A nanobody against a Halobaculum DUF7344 protein

The nanobody described here covers a largely helical patch on a DUF7344 domain-containing protein from Halobaculum. The patch runs from an acidic loop into a helix bearing small nonpolar side chains and histidines, with further charged residues around its rim. Every structure and effect below is predicted, and no binding measurement is involved.

Target sequence: MSEDARVSPETYDTWFELLADELRRRLLFELADRSSSGAIVSVPDDIVRPNEDADTLSVHLRHVHLPKLADSNVIDWNRDAGTVSQGLAFDRIRPVIRSVRSIDDIGRPER

Starting nanobody: QVQLQESGGGLVQAGGSLRLSCTTSGFTSSIRVMSWFRQAPGEEREFVGVISLRRGITYYADSVKGRFTISRDNAKNTFYLQMNSLKTEDTAVYYCAARALPGDTDRDADYWGQGTQVTVSS

Folding the sequences together gives this model.
């Protein structure tokens, strides 16, 4: 990390709020798993689960979750295409995403 | 085309309840989801909640979760927004919206009602 890598308390508060929702975590994990930082995730299709409804999830994402993530520059959101990629701030939050993922995986059944 | 008409707005005291209706007409079989939005003076339009027509799955904005419920009349083309424990900050014009795929196109379209005023007094 660079010599300016220390994160302000306000930035940590923002990141923890972003990670406080299961649907936002699901999207961030998907973005982190892609092989390149320019890879594109189609929402809702790439993250919707079989027991969920894609149409209502799309409305919920567009009006609640994607604006929050985009406002923090964690994602780049193409509204017209319905796609998401890593934003300018993604690499800064990536270590926190990884840490939360390891905690989240402890609570899941084995595949 | 799909046409939407809201009704049921009015003046209510804080802590009270109100039920809004959204009656749909036209090519209603093409509707996939119904949403409620609201807009207070000088503010941007705010999402309230959404229901899928096929599965009845709902999502709500955090500000109304636990207080508002969307439901559907099985016999009619009518959707409801039950608003309980109303607060003064719930004062707004409430709109219903539908997302539908008209039969002569492969593009989804959004349809909006005219809005109904809800005023919550302290």
């Amino acid at each position: 990390m660079s010599e300016d890598a220390r994160v302000s308390p306000e930035t940590y508060d923002t990141w923890f709020e972003l990670l406080a929702d299961e649907l936002r975590r699901r999207l961030l994990f998907e973005l982190a798993d892609r092989s390149s930082s320019g890879a594109i995730v189609s929402v809702p299709d790439d993250i919707v689960r079989p027991n969920e409804d894609a149409d209502t999830l799309s409305v919920h994402l567009r009006h609640v979750h994607l604006p929050k993530l985009a406002d923090s520059n964690v994602i780049d959101w193409n509204r017209d295409a319905g796609t998401v990629s890593q934003g300018l701030a993604f690499d800064r939050i990536r270590p926190v995403i990884r840490s939360v993922r390891s905690i989240d995986d402890i609570g899941r059944p084995e595949r | 085309q799909v046409q939407l008409q809201e009704s049921g707005g009015g003046l209510v005291q804080a802590g009270g309840s109100l039920r809004l209706s959204c009656t749909t007409s036209g090519f209603t079989s093409s509707i996939r989801v119904m949403s409620w939005f609201r807009q207070a003076p000088g503010e941007e339009r705010e999402f309230v909640g959404v229901i899928s027509l096929r599965r009845g799955i709902t999502y709500y904005a955090d500000s109304v979760k636990g207080r508002f419920t969307i439901s559907r009349d099985n016999a009619k083309n009518t959707f409801y927004l039950q608003m309980n424990s109303l607060k003064t900050e719930d004062t707004a014009v409430y709109y219903c919206a539908a997302r539908a795929l008209p039969g002569d196109t492969d593009r989804d379209a959004d349809y909006w009602g005219q809005g109904t005023q809800v005023t919550v007094s302290s």

Residues are numbered sequentially along each chain, not by an antibody scheme. Each round makes substitutions in the parent sequence, meaning the best nanobody so far, and is judged against it.

Round 1 makes I57Y in CDR2, and predicted affinity falls. The isoleucine rests against target loop residues E52 and D53, whereas the tyrosine variant cannot be placed on the target with confidence. The ring may be too bulky here. The parent sequence stays.

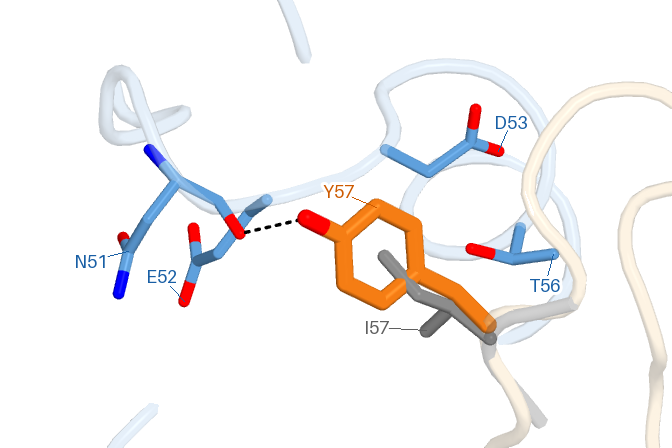
I57Y beside target N51, E52, D53 and T56, with the old side chain gray, the new one orange and target residues blue. Throughout, dashed lines are the polar contacts of just the one model drawn; the text follows the consensus of the predictions, so the two can differ.

In round 2, S52T in CDR2 is predicted to be very damaging and is dropped. The serine lies against target D53, and with threonine no reliable binding arrangement emerges. Threonine adds only a methyl group, which suggests a very tight space.

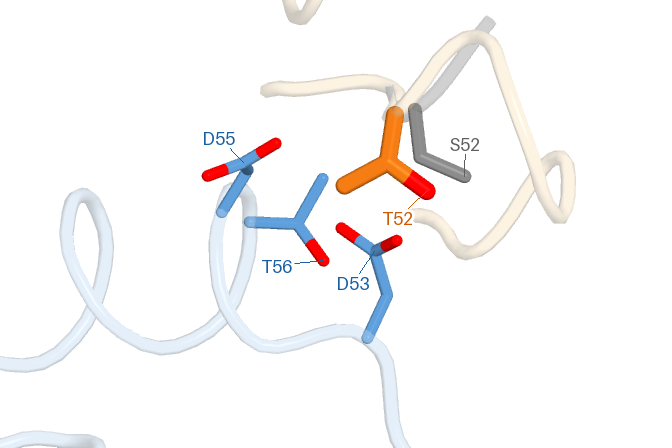
S52T laid onto the parent's pose, with target D53, D55 and T56.

Round 3 tests Y59Q in CDR2, which is predicted to be tolerated, leaving the parent sequence unchanged. The tyrosine spreads over target T56, L57 and H60. Glutamine reaches only H60 but hydrogen bonds to it, perhaps making up for the lost packing.

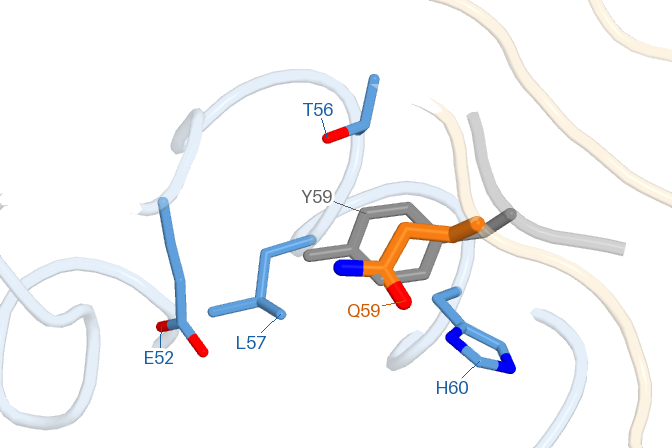
Y59Q with target E52, T56, L57 and H60.

Round 4 pairs R32K in CDR1 with I57T, and predicted affinity holds steady. Lysine preserves the positive charge and the salt bridge to target D55. Threonine gives up the isoleucine's packing and only grazes target D53 and T56, while binder S52 gains a hydrogen bond to D53. Gains and losses may cancel, and neither substitution is kept.

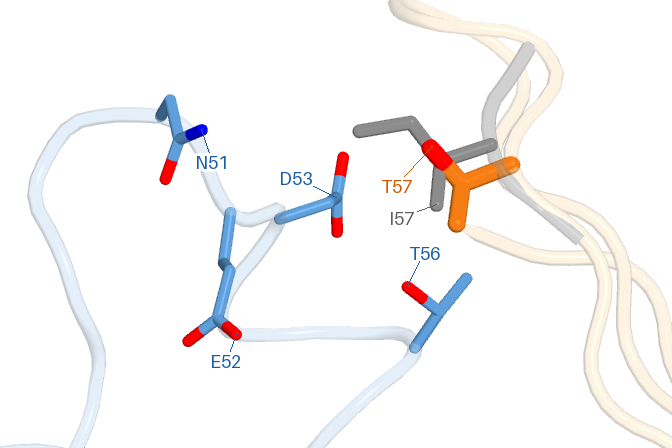
I57T with target N51, E52, D53 and T56.

With M34L in CDR1, round 5 sees the modelled interface improve. Neither methionine nor leucine makes a lasting target contact, although binder D108, in CDR3, now settles against target H63. Position 34 usually faces the nanobody's core, so leucine may act indirectly by adjusting how the loops sit. M34L joins the parent sequence.

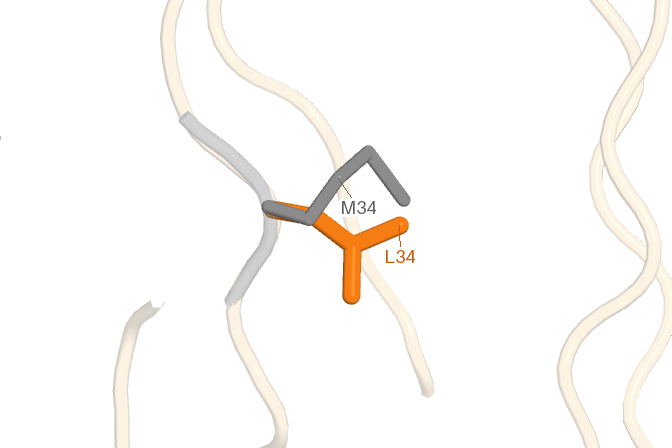
M34L, with no target residue close enough to draw.

Round 6 introduces S52E, which is predicted to bind far worse and is discarded. Where serine fitted against target D53, the variant has no dependable placement. Glutamate probably brings both excess length and a repelling charge to that aspartate.

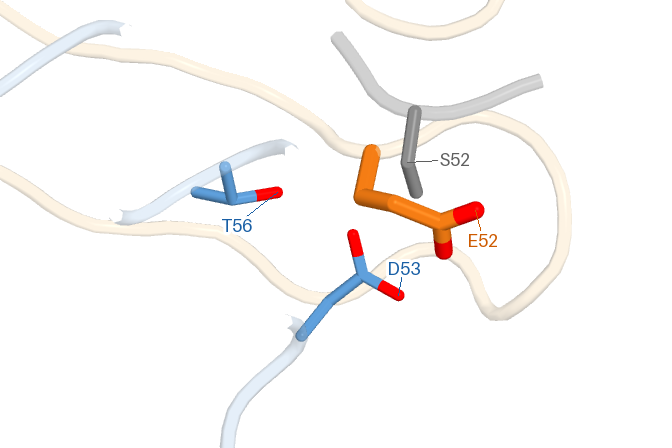
S52E with target D53 and T56.

Round 7 combines S52R with D108L, and predicted affinity falls sharply, so neither is retained. In the parent, these positions touch target D53 and H63 respectively, but the variant's position is uncertain. Arginine may be too large despite its complementary charge, though its effect cannot be separated from that of the leucine.

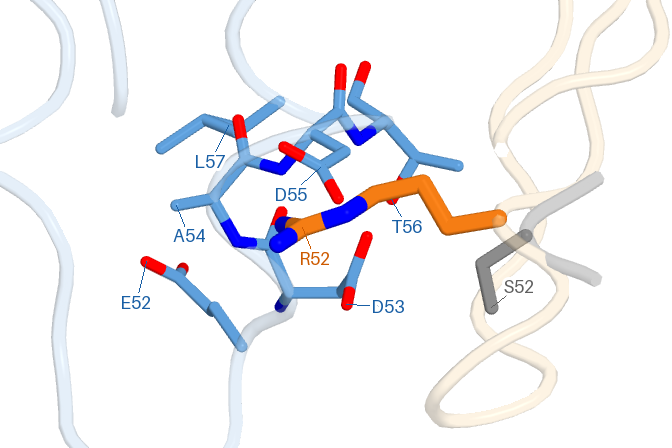
S52R laid onto the parent's pose, with target residues E52 through L57.

In round 8, I57L is predicted to be harmful and is set aside. Leucine lies against target E52 and D53 just as isoleucine does, so the contacts do not explain the loss.

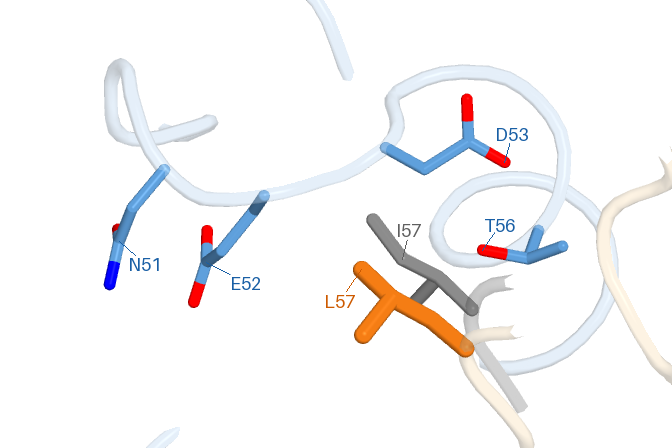
I57L with target N51, E52, D53 and T56.

Round 9 tries S52Y, and the modelled interface deteriorates severely. The serine's contact with target D53 gives way to a complex that cannot be modelled confidently. Branched, acidic and aromatic replacements all fare badly on their own, pointing to size as the likely constraint. Serine stays.

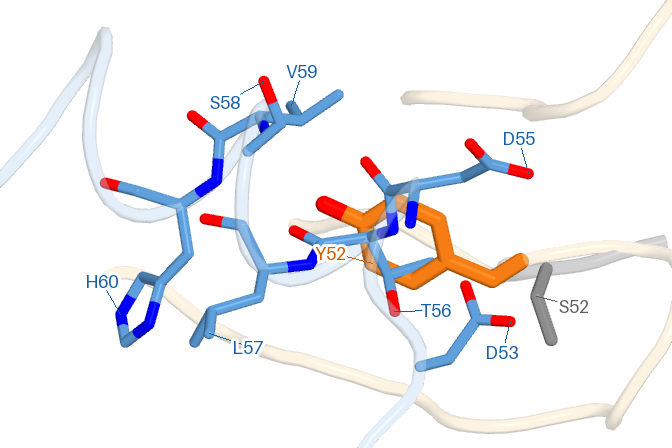
S52Y laid onto the parent's pose, with target D53 and D55 through H60.

Round 10 makes I51Y in CDR2, and this variant is predicted to bind worse. Either side chain merely brushes target T56, so the contacts offer no explanation, though a larger ring could disturb the nanobody's own packing. The parent sequence keeps isoleucine.

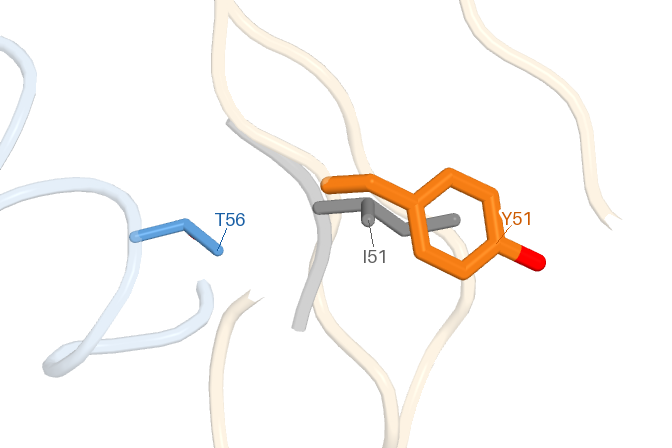
I51Y with target T56.

In round 11, T105V in CDR3 is predicted to be harmless, but brings no gain and is not adopted. Threonine skims target R62, while valine hydrogen bonds to it through the binder's backbone. Such a bond needs no side-chain hydroxyl, which may be why a similarly shaped residue serves as well.

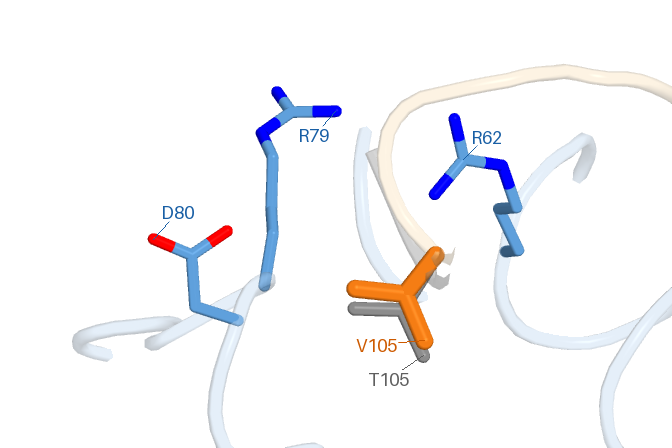
T105V with target R62, R79 and D80.

Round 12 places G103R in CDR3, and predicted affinity rises. Glycine has no persistent contact, whereas arginine lies against target P44 and forms salt bridges with target D45 and D55. A long, positive side chain appears well suited to reaching these acidic groups on the loop and helix. G103R is carried forward.

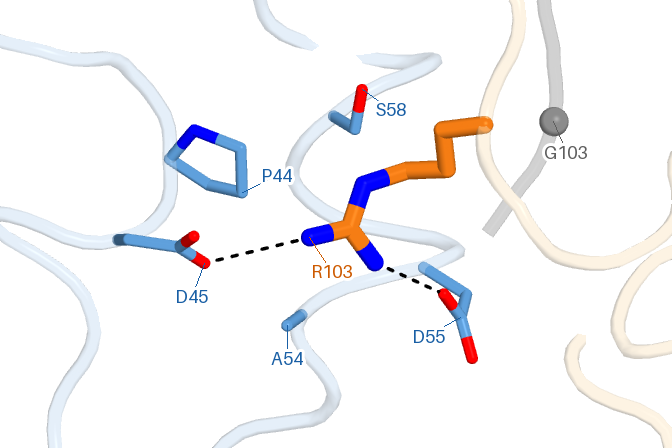
G103R, with the old binder laid onto the new pose, beside target P44, D45, A54, D55 and S58.

Round 13 joins R32H with R55G in CDR2, a pair predicted to be highly damaging. Histidine still touches target D55, but a hydrogen bond replaces the salt bridge. Glycine loses the hydrogen bonds that binder R55 makes to the backbone of target N51 and E52. Both remove positive charge near an acidic surface, so either could be responsible. Both arginines stay.

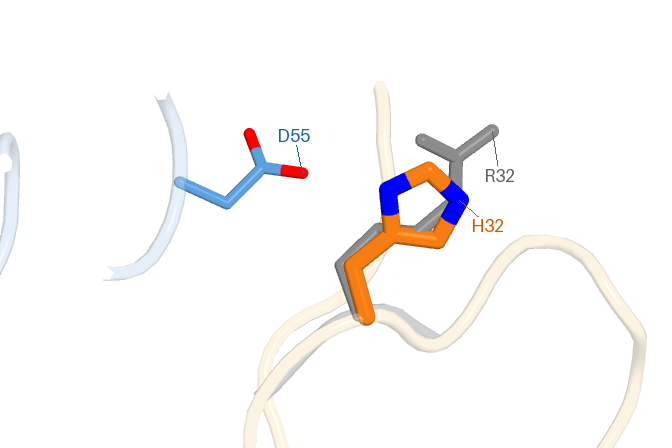
R32H with target D55.

Round 14 makes P102V and R107E in CDR3, and the modelled interface deteriorates greatly. Position 102 has no stable contact before or after, and position 107 loses a faint one with target R62. Binder R103 also loses its salt bridges to target D45 and D55, which seems to outweigh the relief of binder D106 no longer lying near the like-charged target D80. Removing a proline or reversing a charge could reshape the loop. The pair is dropped.

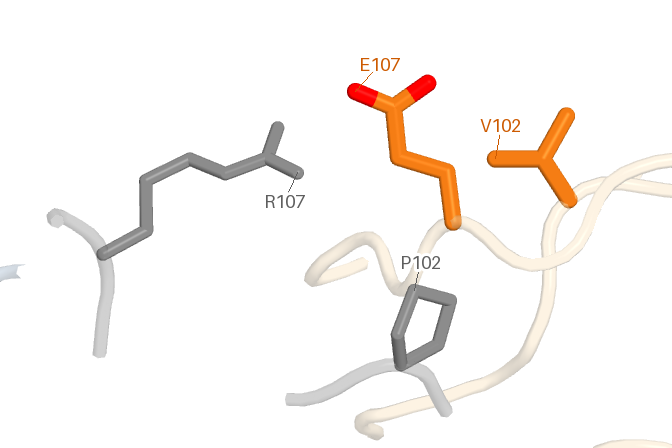
R107E and P102V, with the old binder laid onto the new pose and no target residue close enough to draw.

In round 15, I57S together with D106R is predicted to be advantageous. In this parent the isoleucine only grazes target D53 and T56, as does the serine. At position 106, an aspartate close to target D80 becomes an arginine resting against it. Binder S52 gains a hydrogen bond to target D53 and binder T105 meets target G82, while binder V50 and Y59 lose contact with target T56 and L57 respectively. Relief of charge repulsion is a plausible cause, but neither substitution is tested alone. Both enter the parent sequence.

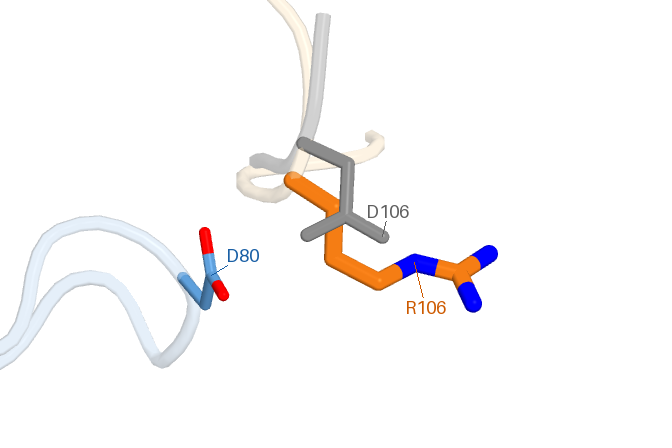
D106R with target D80.

Round 16 combines S35E in CDR1 with L101G in CDR3, and predicted affinity falls steeply. Glutamate firms up the serine's light contact with target V59 and hydrogen bonds to target H63, while glycine loses the leucine's slight touch on target D55. Binder V50, Y59 and Y60 gain contacts with target T56, L57 and H60 respectively, but binder T105 and D108 no longer rest on target G82 and H63. Burying a charge or loosening CDR3 may cost more than the new contacts return. Neither substitution is kept.

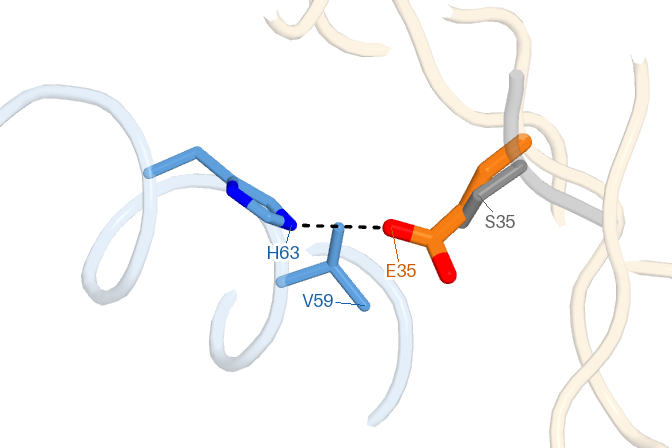
S35E with target V59 and H63.

The best variant in the series is that of round 15. It carries M34L, I57S, G103R and D106R, has a confidently modelled interface, and is predicted to bind far better than the starting nanobody.

Final sequence: QVQLQESGGGLVQAGGSLRLSCTTSGFTSSIRVLSWFRQAPGEEREFVGVISLRRGSTYYADSVKGRFTISRDNAKNTFYLQMNSLKTEDTAVYYCAARALPRDTRRDADYWGQGTQVTVSS

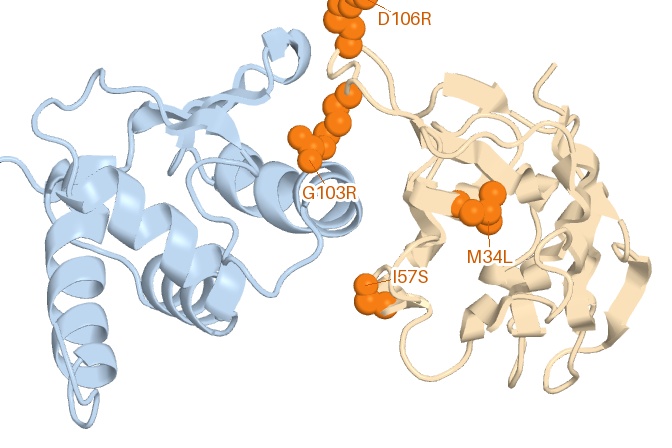
The whole final complex, with the target pale blue, the binder pale orange and side chains that differ from the start as orange spheres.

Against this target, the predictions favor positive side chains facing the acidic rim, arranged around a nonpolar center. Binder V33, F37, F47, V50 and Y59 cover the target helix at T56, V59, H60, H63 and V64, although only position 59 is varied, and it also accepts glutamine. Position 32 suits arginine or lysine opposite target D55, and arginine at 103 bridges target D45 and D55. Paired substitutions give less direct support for arginine at 55, 106 and 107. Charge should match locally, since binder D108 forms salt bridges with target R62 and R79 in the final model.

The predictions also favor serine at binder position 52, leucine at 34 and isoleucine at 51. Position 57 accommodates serine or threonine in the combinations tried, but disfavors leucine and tyrosine. The changes they count against are enlarging position 52, stripping positive charge from the rim and, more tentatively, adding glutamate at 35 or 107 or replacing L101 or P102 in CDR3.